Q: The target is a VapC family toxin of a type II toxin-antitoxin system from Planctomycetota, and the binder is a nanobody, numbered sequentially along its chain.

Target sequence: MILLDTHIWIWYLTKDTKLKERTYKLINLFNQNNEAYISSISIWEICKLHEKGKIKFSLPLRTWLNAALTKGILIQELSTDIYLDSCSLPGNFHGDPADQMIVATARTLNFKLVTYDKNISNYKHVELSSSSTKSSV

Starting nanobody: QVQLVESGGGLVQAGGSLRLSCTASGRTSDINSQAWFRQAPGKEREFLATVSFLMGMMYYMDSVKGRFTISRDKGKNTVYLQMDSLKPEDTAVYYCTAQLESEPGKKYWGQGTQVTVSS

Folding the sequences together gives this model.
Amino acid sequence: MILLDTHIWIWYLTKDTKLKERTYKLINLFNQNNEAYISSISIWEICKLHEKGKIKFSLPLRTWLNAALTKGILIQELSTDIYLDSCSLPGNFHGDPADQMIVATARTLNFKLVTYDKNISNYKHVELSSSSTKSSV
Amino acid sequence: QVQLVESGGGLVQAGGSLRLSCTASGRTSDINSQAWFRQAPGKEREFLATVSFLMGMMYYMDSVKGRFTISRDKGKNTVYLQMDSLKPEDTAVYYCTAQLESEPGKKYWGQGTQVTVSS
């Protein structure tokens, strides 16, 4: 199981070239197997970016989100255990509240997190996706 | 294999508006996004906004959000930058870029169009 952070999800949906081709293919593989997720907090993050004028869409926000949610990436809802973990993350995690929820989602469910965010990728108490390991034989 | 031509630059007073156009030719069906950059004299090139053709999403840097609007006319292979509430610090050469789905990481650039905002 993999969990996408909000930027990875957006770049996947739009085929943005900021998403490395290897990462795009990884997400596609997990998506085809119904094993790729976002946290429900990522939907809230889209709404906030739109409210701030940082992102705009050619469709109304509701219509765009409905279309985005039909692309096979599954939603993991926030649970009590996820909320509790997000407020007591071990070590010094330096992410904003949405990043804390995403990290807690991955930790609680043992999902591997797909991210390019330095704060998250430097955090030692969450598993990161396969770009971290390469056999050199 | 894509050519981009910017137009619509010129001289405008502070508080005024301009609309830049970027018309694409060549392998235009393979374009998956276009963006606007600018370069002021003696400064590095600055990313401003992008439009992603798949899913119809537009993204803006904080320096221009609320004042600039990127849009697309698919039928004309043209991307626009509507610039409102212009300030003297918006004075720069404005560049259009395109990225092709088949060539990830490669940007195609136009020749640029000059925008000058007087006080």
């Amino acid at each position: 199981m993999i969990l996408l952070d909000t930027h990875i999800w957006i770049w996947y949906l739009t085929k943005d070239t900021k998403l490395k081709e290897r990462t795009y293919k990884l997400i596609n593989l997990f998506n085809q197997n119904n094993e790729a997720y976002i946290s429900s907090i990522s939907i809230w993050e889209i709404c906030k970016l739109h409210e701030k004028g940082k992102i705009k869409f050619s469709l109304p926000l509701r219509t765009w989100l409905n279309a985005a949610l039909t692309k096979g990436i599954l939603i993991q809802e926030l649970s009590t255990d996820i909320y509790l973990d997000s407020c007591s993350l071990p070590g010094n995690f330096h992410g904003d509240p949405a990043d804390q929820m995403i990290v807690a989602t991955a930790r609680t469910l043992n999902f591997k997190l797909v991210t390019y965010d330095k704060n998250i990728s430097n955090y030692k108490h969450v598993e990161l996706s396969s770009s971290s390991t390469k056999s050199s034989v | 294999q894509v050519q981009l031509v910017e137009s619509g630059g010129g001289l405008v007073q502070a508080g005024g508006s301009l609309r830049l156009s970027c018309t694409a030719s060549g392998r235009t069906s393979d374009i998956n996004s276009q963006a606007w950059f600018r370069q002021a004299p003696g400064k590095e090139r600055e990313f401003l906004a992008t439009v992603s053709f798949l899913m119809g999403m537009m993204y803006y840097m904080d320096s221009v959000k609320g004042r600039f609007t990127i849009s697309r006319d698919k039928g004309k292979n043209t991307v626009y930058l509507q610039m409102d509430s212009l300030k003297p610090e918006d004075t720069a050469v404005y560049y259009c870029t395109a990225q092709l789905e088949s060539e990830p990481g490669k940007k195609y650039w136009g020749q640029g169009t000059q925008v000058t905002v007087s006080s």

A: All structures and binding outcomes here are computed predictions, and none has been measured.

Q: What does E101Y do in the binder's CDR3?

A: It scores below the starting design, which remains the running best. E101 lies against the target's K15 and forms a salt bridge with it. Tyrosine keeps the contact but has no negative charge, so the lost pairing is the likely cost.

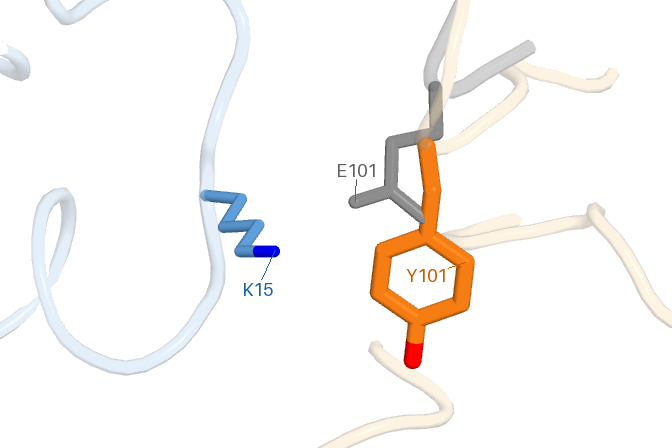
E101Y beside the target's K15, with the old side chain in gray, the new one in orange and target residues in blue. Here and below, any dashes link polar atoms that lie close in one sampled model; the text follows the consensus of the predictions, so the two can differ.

Q: How about M55G and G56F in CDR2, with P104R in CDR3?

A: This variant also scores below the start. The binder's M55 nestles among the target's L13, W64, A67 and A68, whereas glycine keeps only the backbone hydrogen bond to W64. F56 reaches the target's L59, and R104 gains a salt bridge to its E21, among other contacts, while the binder's L54 leaves the target's K15. Emptying a hydrophobic patch plausibly outweighs the gains, though the three effects cannot be separated.

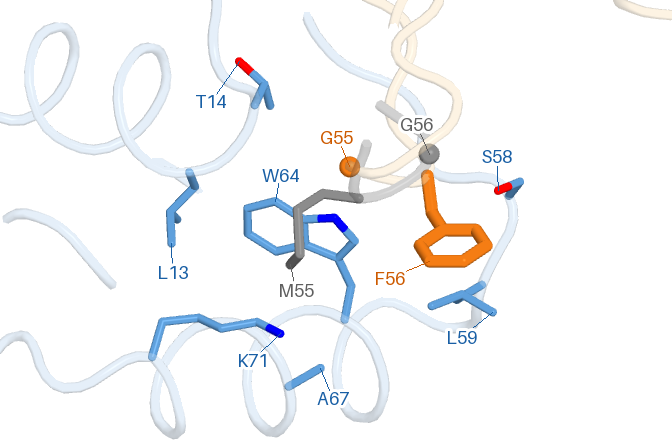
M55G and G56F with the target's L13, T14, S58, L59, W64, A67 and K71.

Q: And G56F by itself?

A: Alone, it scores below the running best. The binder's G56 hydrogen-bonds through its backbone to the target's S58. Phenylalanine keeps only part of that bonding, and the neighbouring M55 shifts from the target's A67 toward T14. A bulky ring seems to disturb how the loop sits.

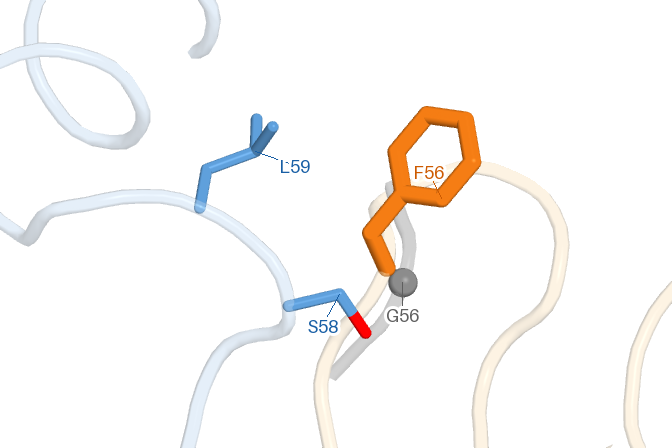
G56F near the target's S58 and L59.

Q: What if the substitution there is G56I?

A: That scores below the running best too. Isoleucine touches the target's S58, but the backbone hydrogen bonds disappear. Glycine may allow a close approach or a backbone shape that larger residues make difficult.

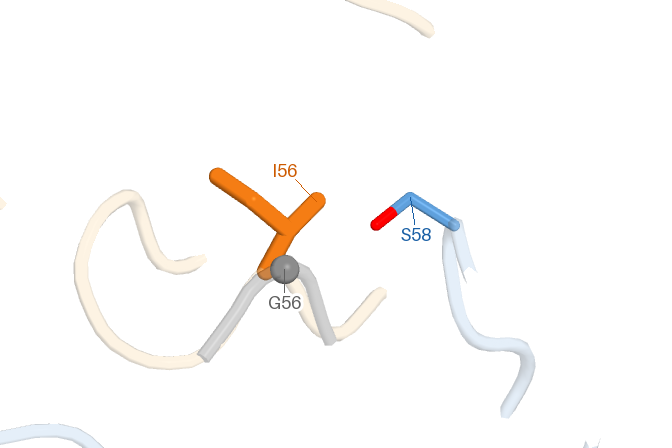
G56I next to the target's S58.

Q: What comes of N32G in CDR1, Y59R in CDR2 and P104H in CDR3?

A: Together they score far below the running best. The binder's Y59 rests on the target's K54 and I55, and arginine abandons both for a salt bridge with D16. Nearby, the binder's M58 loses the target's F57, and its Y60 loses a hydrogen bond to the target's K54. Position 32 only grazes the target either way, while H104 gains contacts with the target's K15 and Y24. The loosening around position 59 is a reasonable suspect, but it is not isolated.

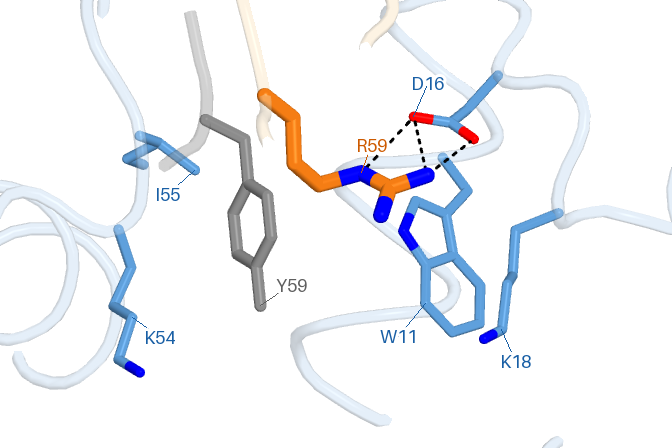
Y59R with the target's W11, D16, K18, K54 and I55.

Q: Take L54E in CDR2, with Q99K and K106Y in CDR3. How does that fare?

A: It scores above the start and becomes the running best, so all three are carried forward. The binder's L54 touches the target's K15, and glutamate touches both T14 and K15. K99 trades glutamine's contact and hydrogen bond with the target's T17 for a salt bridge with D16. Position 106 has no lasting contact before or after. A better charge match to the adjacent K15 and D16 could explain the gain, but no single substitution can take the credit.

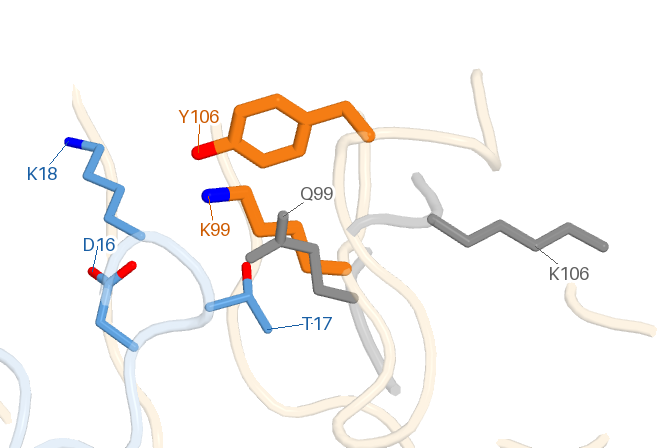
Q99K and K106Y, shown with the target's D16, T17 and K18.

Q: What happens with Y59N in CDR2?

A: The variant scores far below the running best. The prediction cannot place it on the target with confidence, so its contacts cannot be described. Asparagine is small and polar, and probably a poor replacement for a ring that covers the target's I55 and K54.

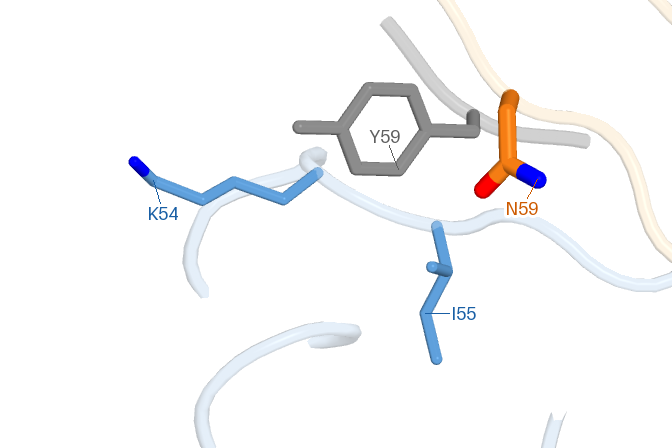
Y59N and the target's K54 and I55.

Q: What about N32Y in CDR1, with S52T and Y59W in CDR2?

A: The combination scores below the running best. Y32 turns a glancing contact into packing along the target's K15, D16 and T17, with hydrogen bonds to T17. T52 touches the target's T14 as serine does. W59 keeps the target's K54 and I55 and adds I10 and L49. The interface looks richer, so the contacts do not explain the drop.

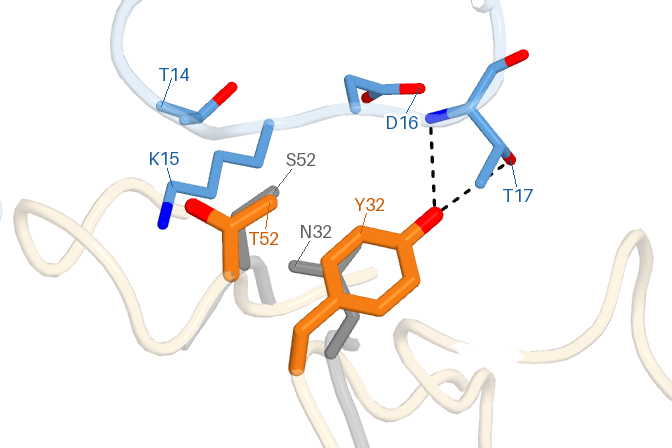
N32Y and S52T beside the target's T14, K15, D16 and T17.

Q: How does E54D in CDR2 compare?

A: It scores about level with the running best, so glutamate stays. The shorter aspartate leaves the target's T14 and K15 and only brushes K71. The binder's K99 loses its salt bridge, while M57 gains the target's W64 and other contacts shuffle. These changes may cancel out, and they suggest the K99 bridge is not indispensable.

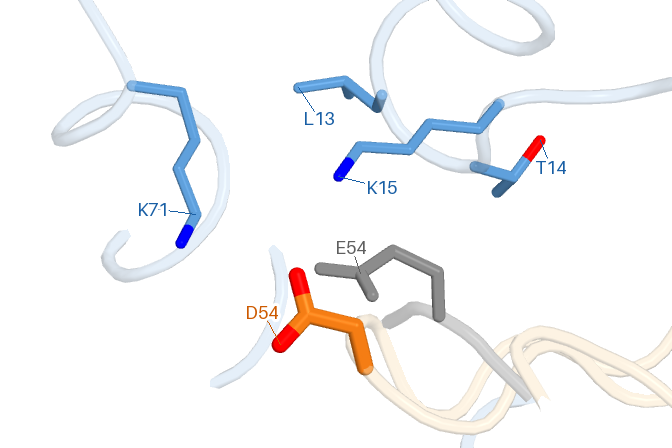
E54D with the target's L13, T14, K15 and K71.

Q: And S52Y, in the same loop?

A: This one scores above the running best and replaces it. The binder's S52 touches only the target's T14. Tyrosine keeps that contact and extends to D16, packing against it and forming a hydrogen bond. A long ring with a hydroxyl tip appears well suited to spanning these two residues.

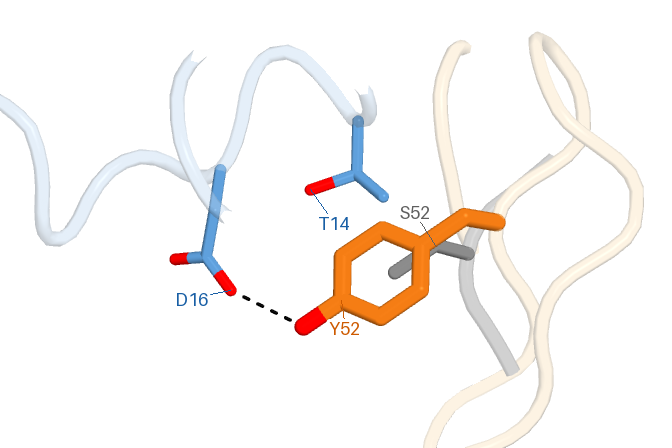
S52Y against the target's T14 and D16.

Q: What do Y52D and Y59Q in CDR2 do alongside G105P in CDR3?

A: They score far below the running best. D52 no longer reaches the target's D16, and Q59 holds its I55 but not K54. The binder's G56 and Y60 each lose a backbone hydrogen bond, and the salt bridge to the target's K15 passes from the binder's E101 to E54. P105 settles against the target's T17. Removing both tyrosines likely costs more than the new contacts return.

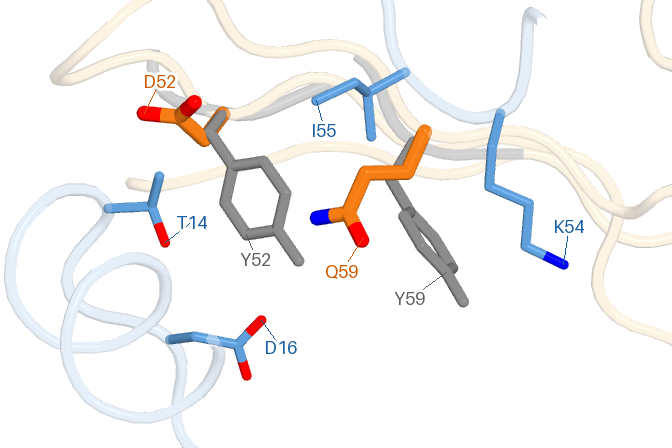
Y52D and Y59Q with the target's T14, D16, K54 and I55.

Q: How does P104N in CDR3 turn out?

A: It scores much the same as the running best and is not kept. Proline and asparagine both just skim the target's T17, so there seems to be little here to gain or lose.

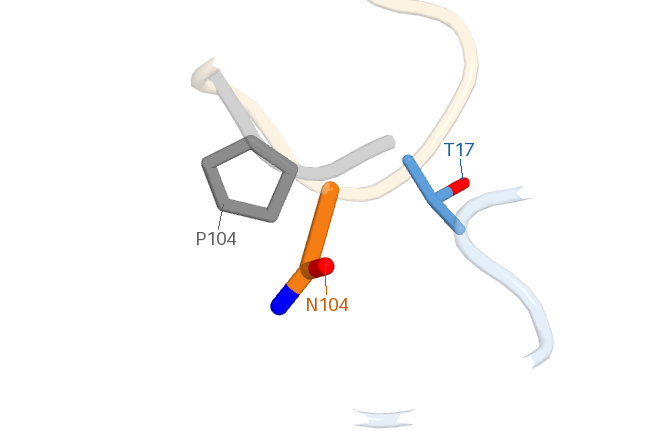
P104N near the target's T17.

Q: What does E101Y do in the current running best?

A: Here it scores above the running best and is carried forward, reversing its earlier outcome. Tyrosine again lies against the target's K15 and gives up the salt bridge, but now the binder's E54 takes over that pairing. The starting design has leucine at 54, which cannot. The likely lesson is that a ring helps at 101 once another residue answers the lysine's charge, although the two backgrounds also differ elsewhere.

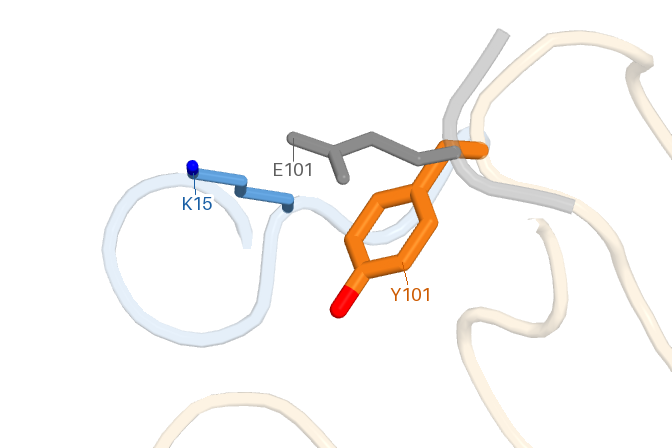
E101Y alongside the target's K15.

Q: What about N32E in CDR1?

A: It scores below the running best. The binder's N32 now hydrogen-bonds to the backbone of the target's T14 and K15. Glutamate bonds to the T17 backbone instead and puts its negative charge close to the target's D16. The binder also loses E54's salt bridge and M57's contact with the target's W64. Repulsion and the lost bonds probably both contribute.

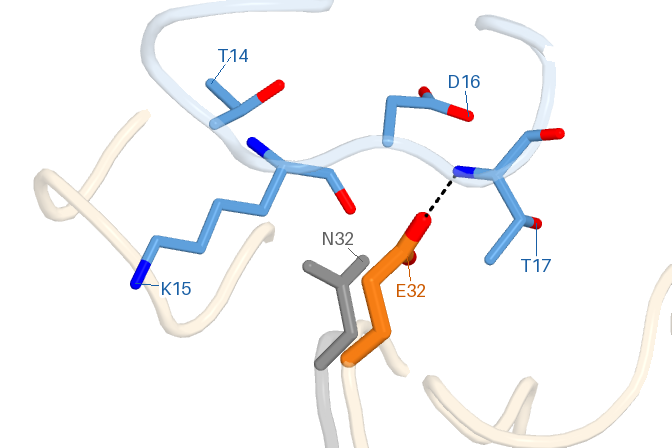
N32E with the target's T14, K15, D16 and T17.

Q: And Y59G in CDR2?

A: The result scores below the running best. Glycine hardly reaches the target's K54 and I55, the binder's Y60 loses a backbone hydrogen bond, and M57 slips off the target's W64. The tyrosine therefore seems to steady its neighbours too. Why asparagine gives a larger drop, in an earlier background, is not clear from the contacts.

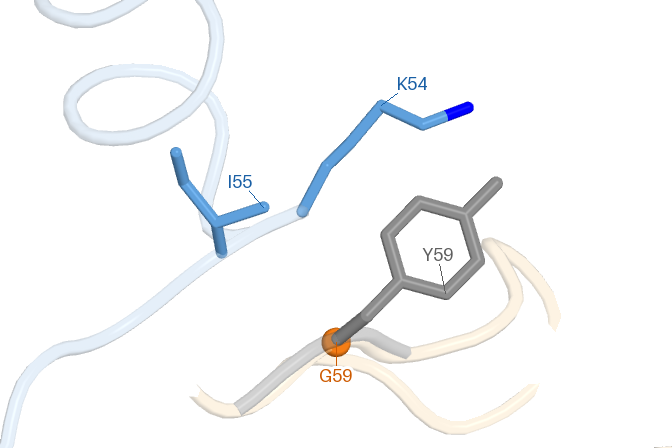
Y59G beside the target's K54 and I55.

Q: How do Y52D, E54F and G56E fare together in CDR2?

A: They score below the running best. D52 gives up the target's D16, and F54 still touches K15 but loses T14 and the salt bridge. E56 keeps backbone pairing with the target's S58 and adds contact with it, while the binder's M55 again slides from A67 toward T14. Each substitution could contribute, and none is isolated.

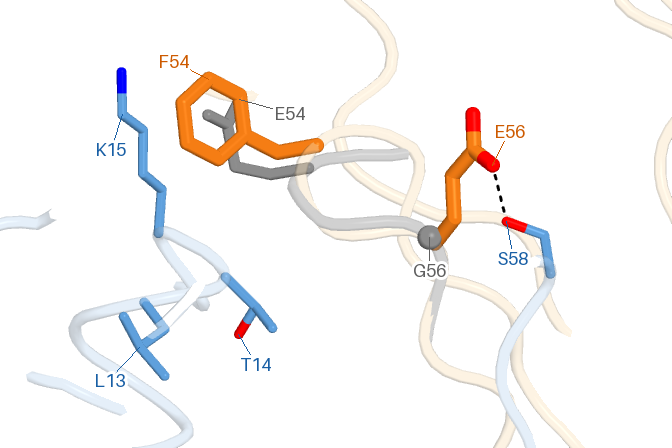
G56E and E54F with the target's L13, T14, K15 and S58.

Q: Which design is best overall?

A: It carries S52Y, L54E, Q99K, E101Y and K106Y. It scores far above the start, and its interface is predicted with confidence.

Final nanobody: QVQLVESGGGLVQAGGSLRLSCTASGRTSDINSQAWFRQAPGKEREFLATVYFEMGMMYYMDSVKGRFTISRDKGKNTVYLQMDSLKPEDTAVYYCTAKLYSEPGYKYWGQGTQVTVSS

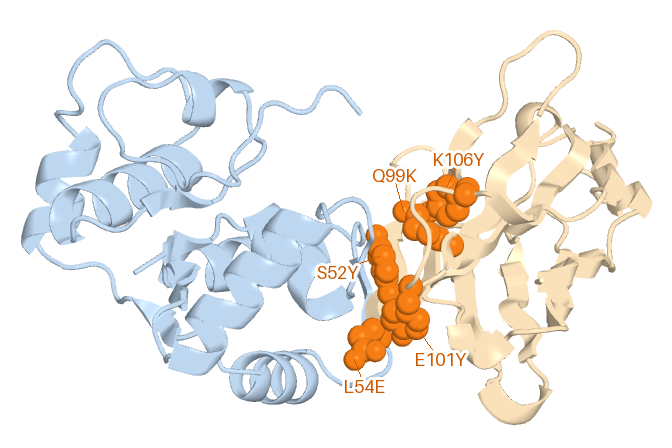
The whole final complex, with the target in pale blue, the binder in pale orange and the side chains that differ from the start as orange spheres.

Q: What does this target want from a binder?

A: The predictions favor an interface built around CDR2. The binder's G56, M58 and Y60 pair through their backbones with the target's S58, K56 and K54, and its framework D62 forms a salt bridge with that K54. Hydrophobic side chains fill the adjoining surface: the binder's M55 meets the target's L13, W64, A67 and A68, and M57 meets I10, T14, F57 and W64. Glycine is favored at binder position 56 and tyrosine at 59, since every variant replacing either scores below its running best.

Along the target's T14 to D16, the predictions favor a tyrosine at binder position 52 that reaches D16, and an acid at 54 to pair with K15 while a tyrosine at 101 lies against it. The binder's N32 supplies hydrogen bonds without a charge. Its K99 complements the target's D16, though neither K99 nor Y106 is tested alone.

They disfavor bulk at binder position 56, small or flexible polar residues at 59, an acid at 32 next to the target's D16, and leaving the target's K15 without a charged partner.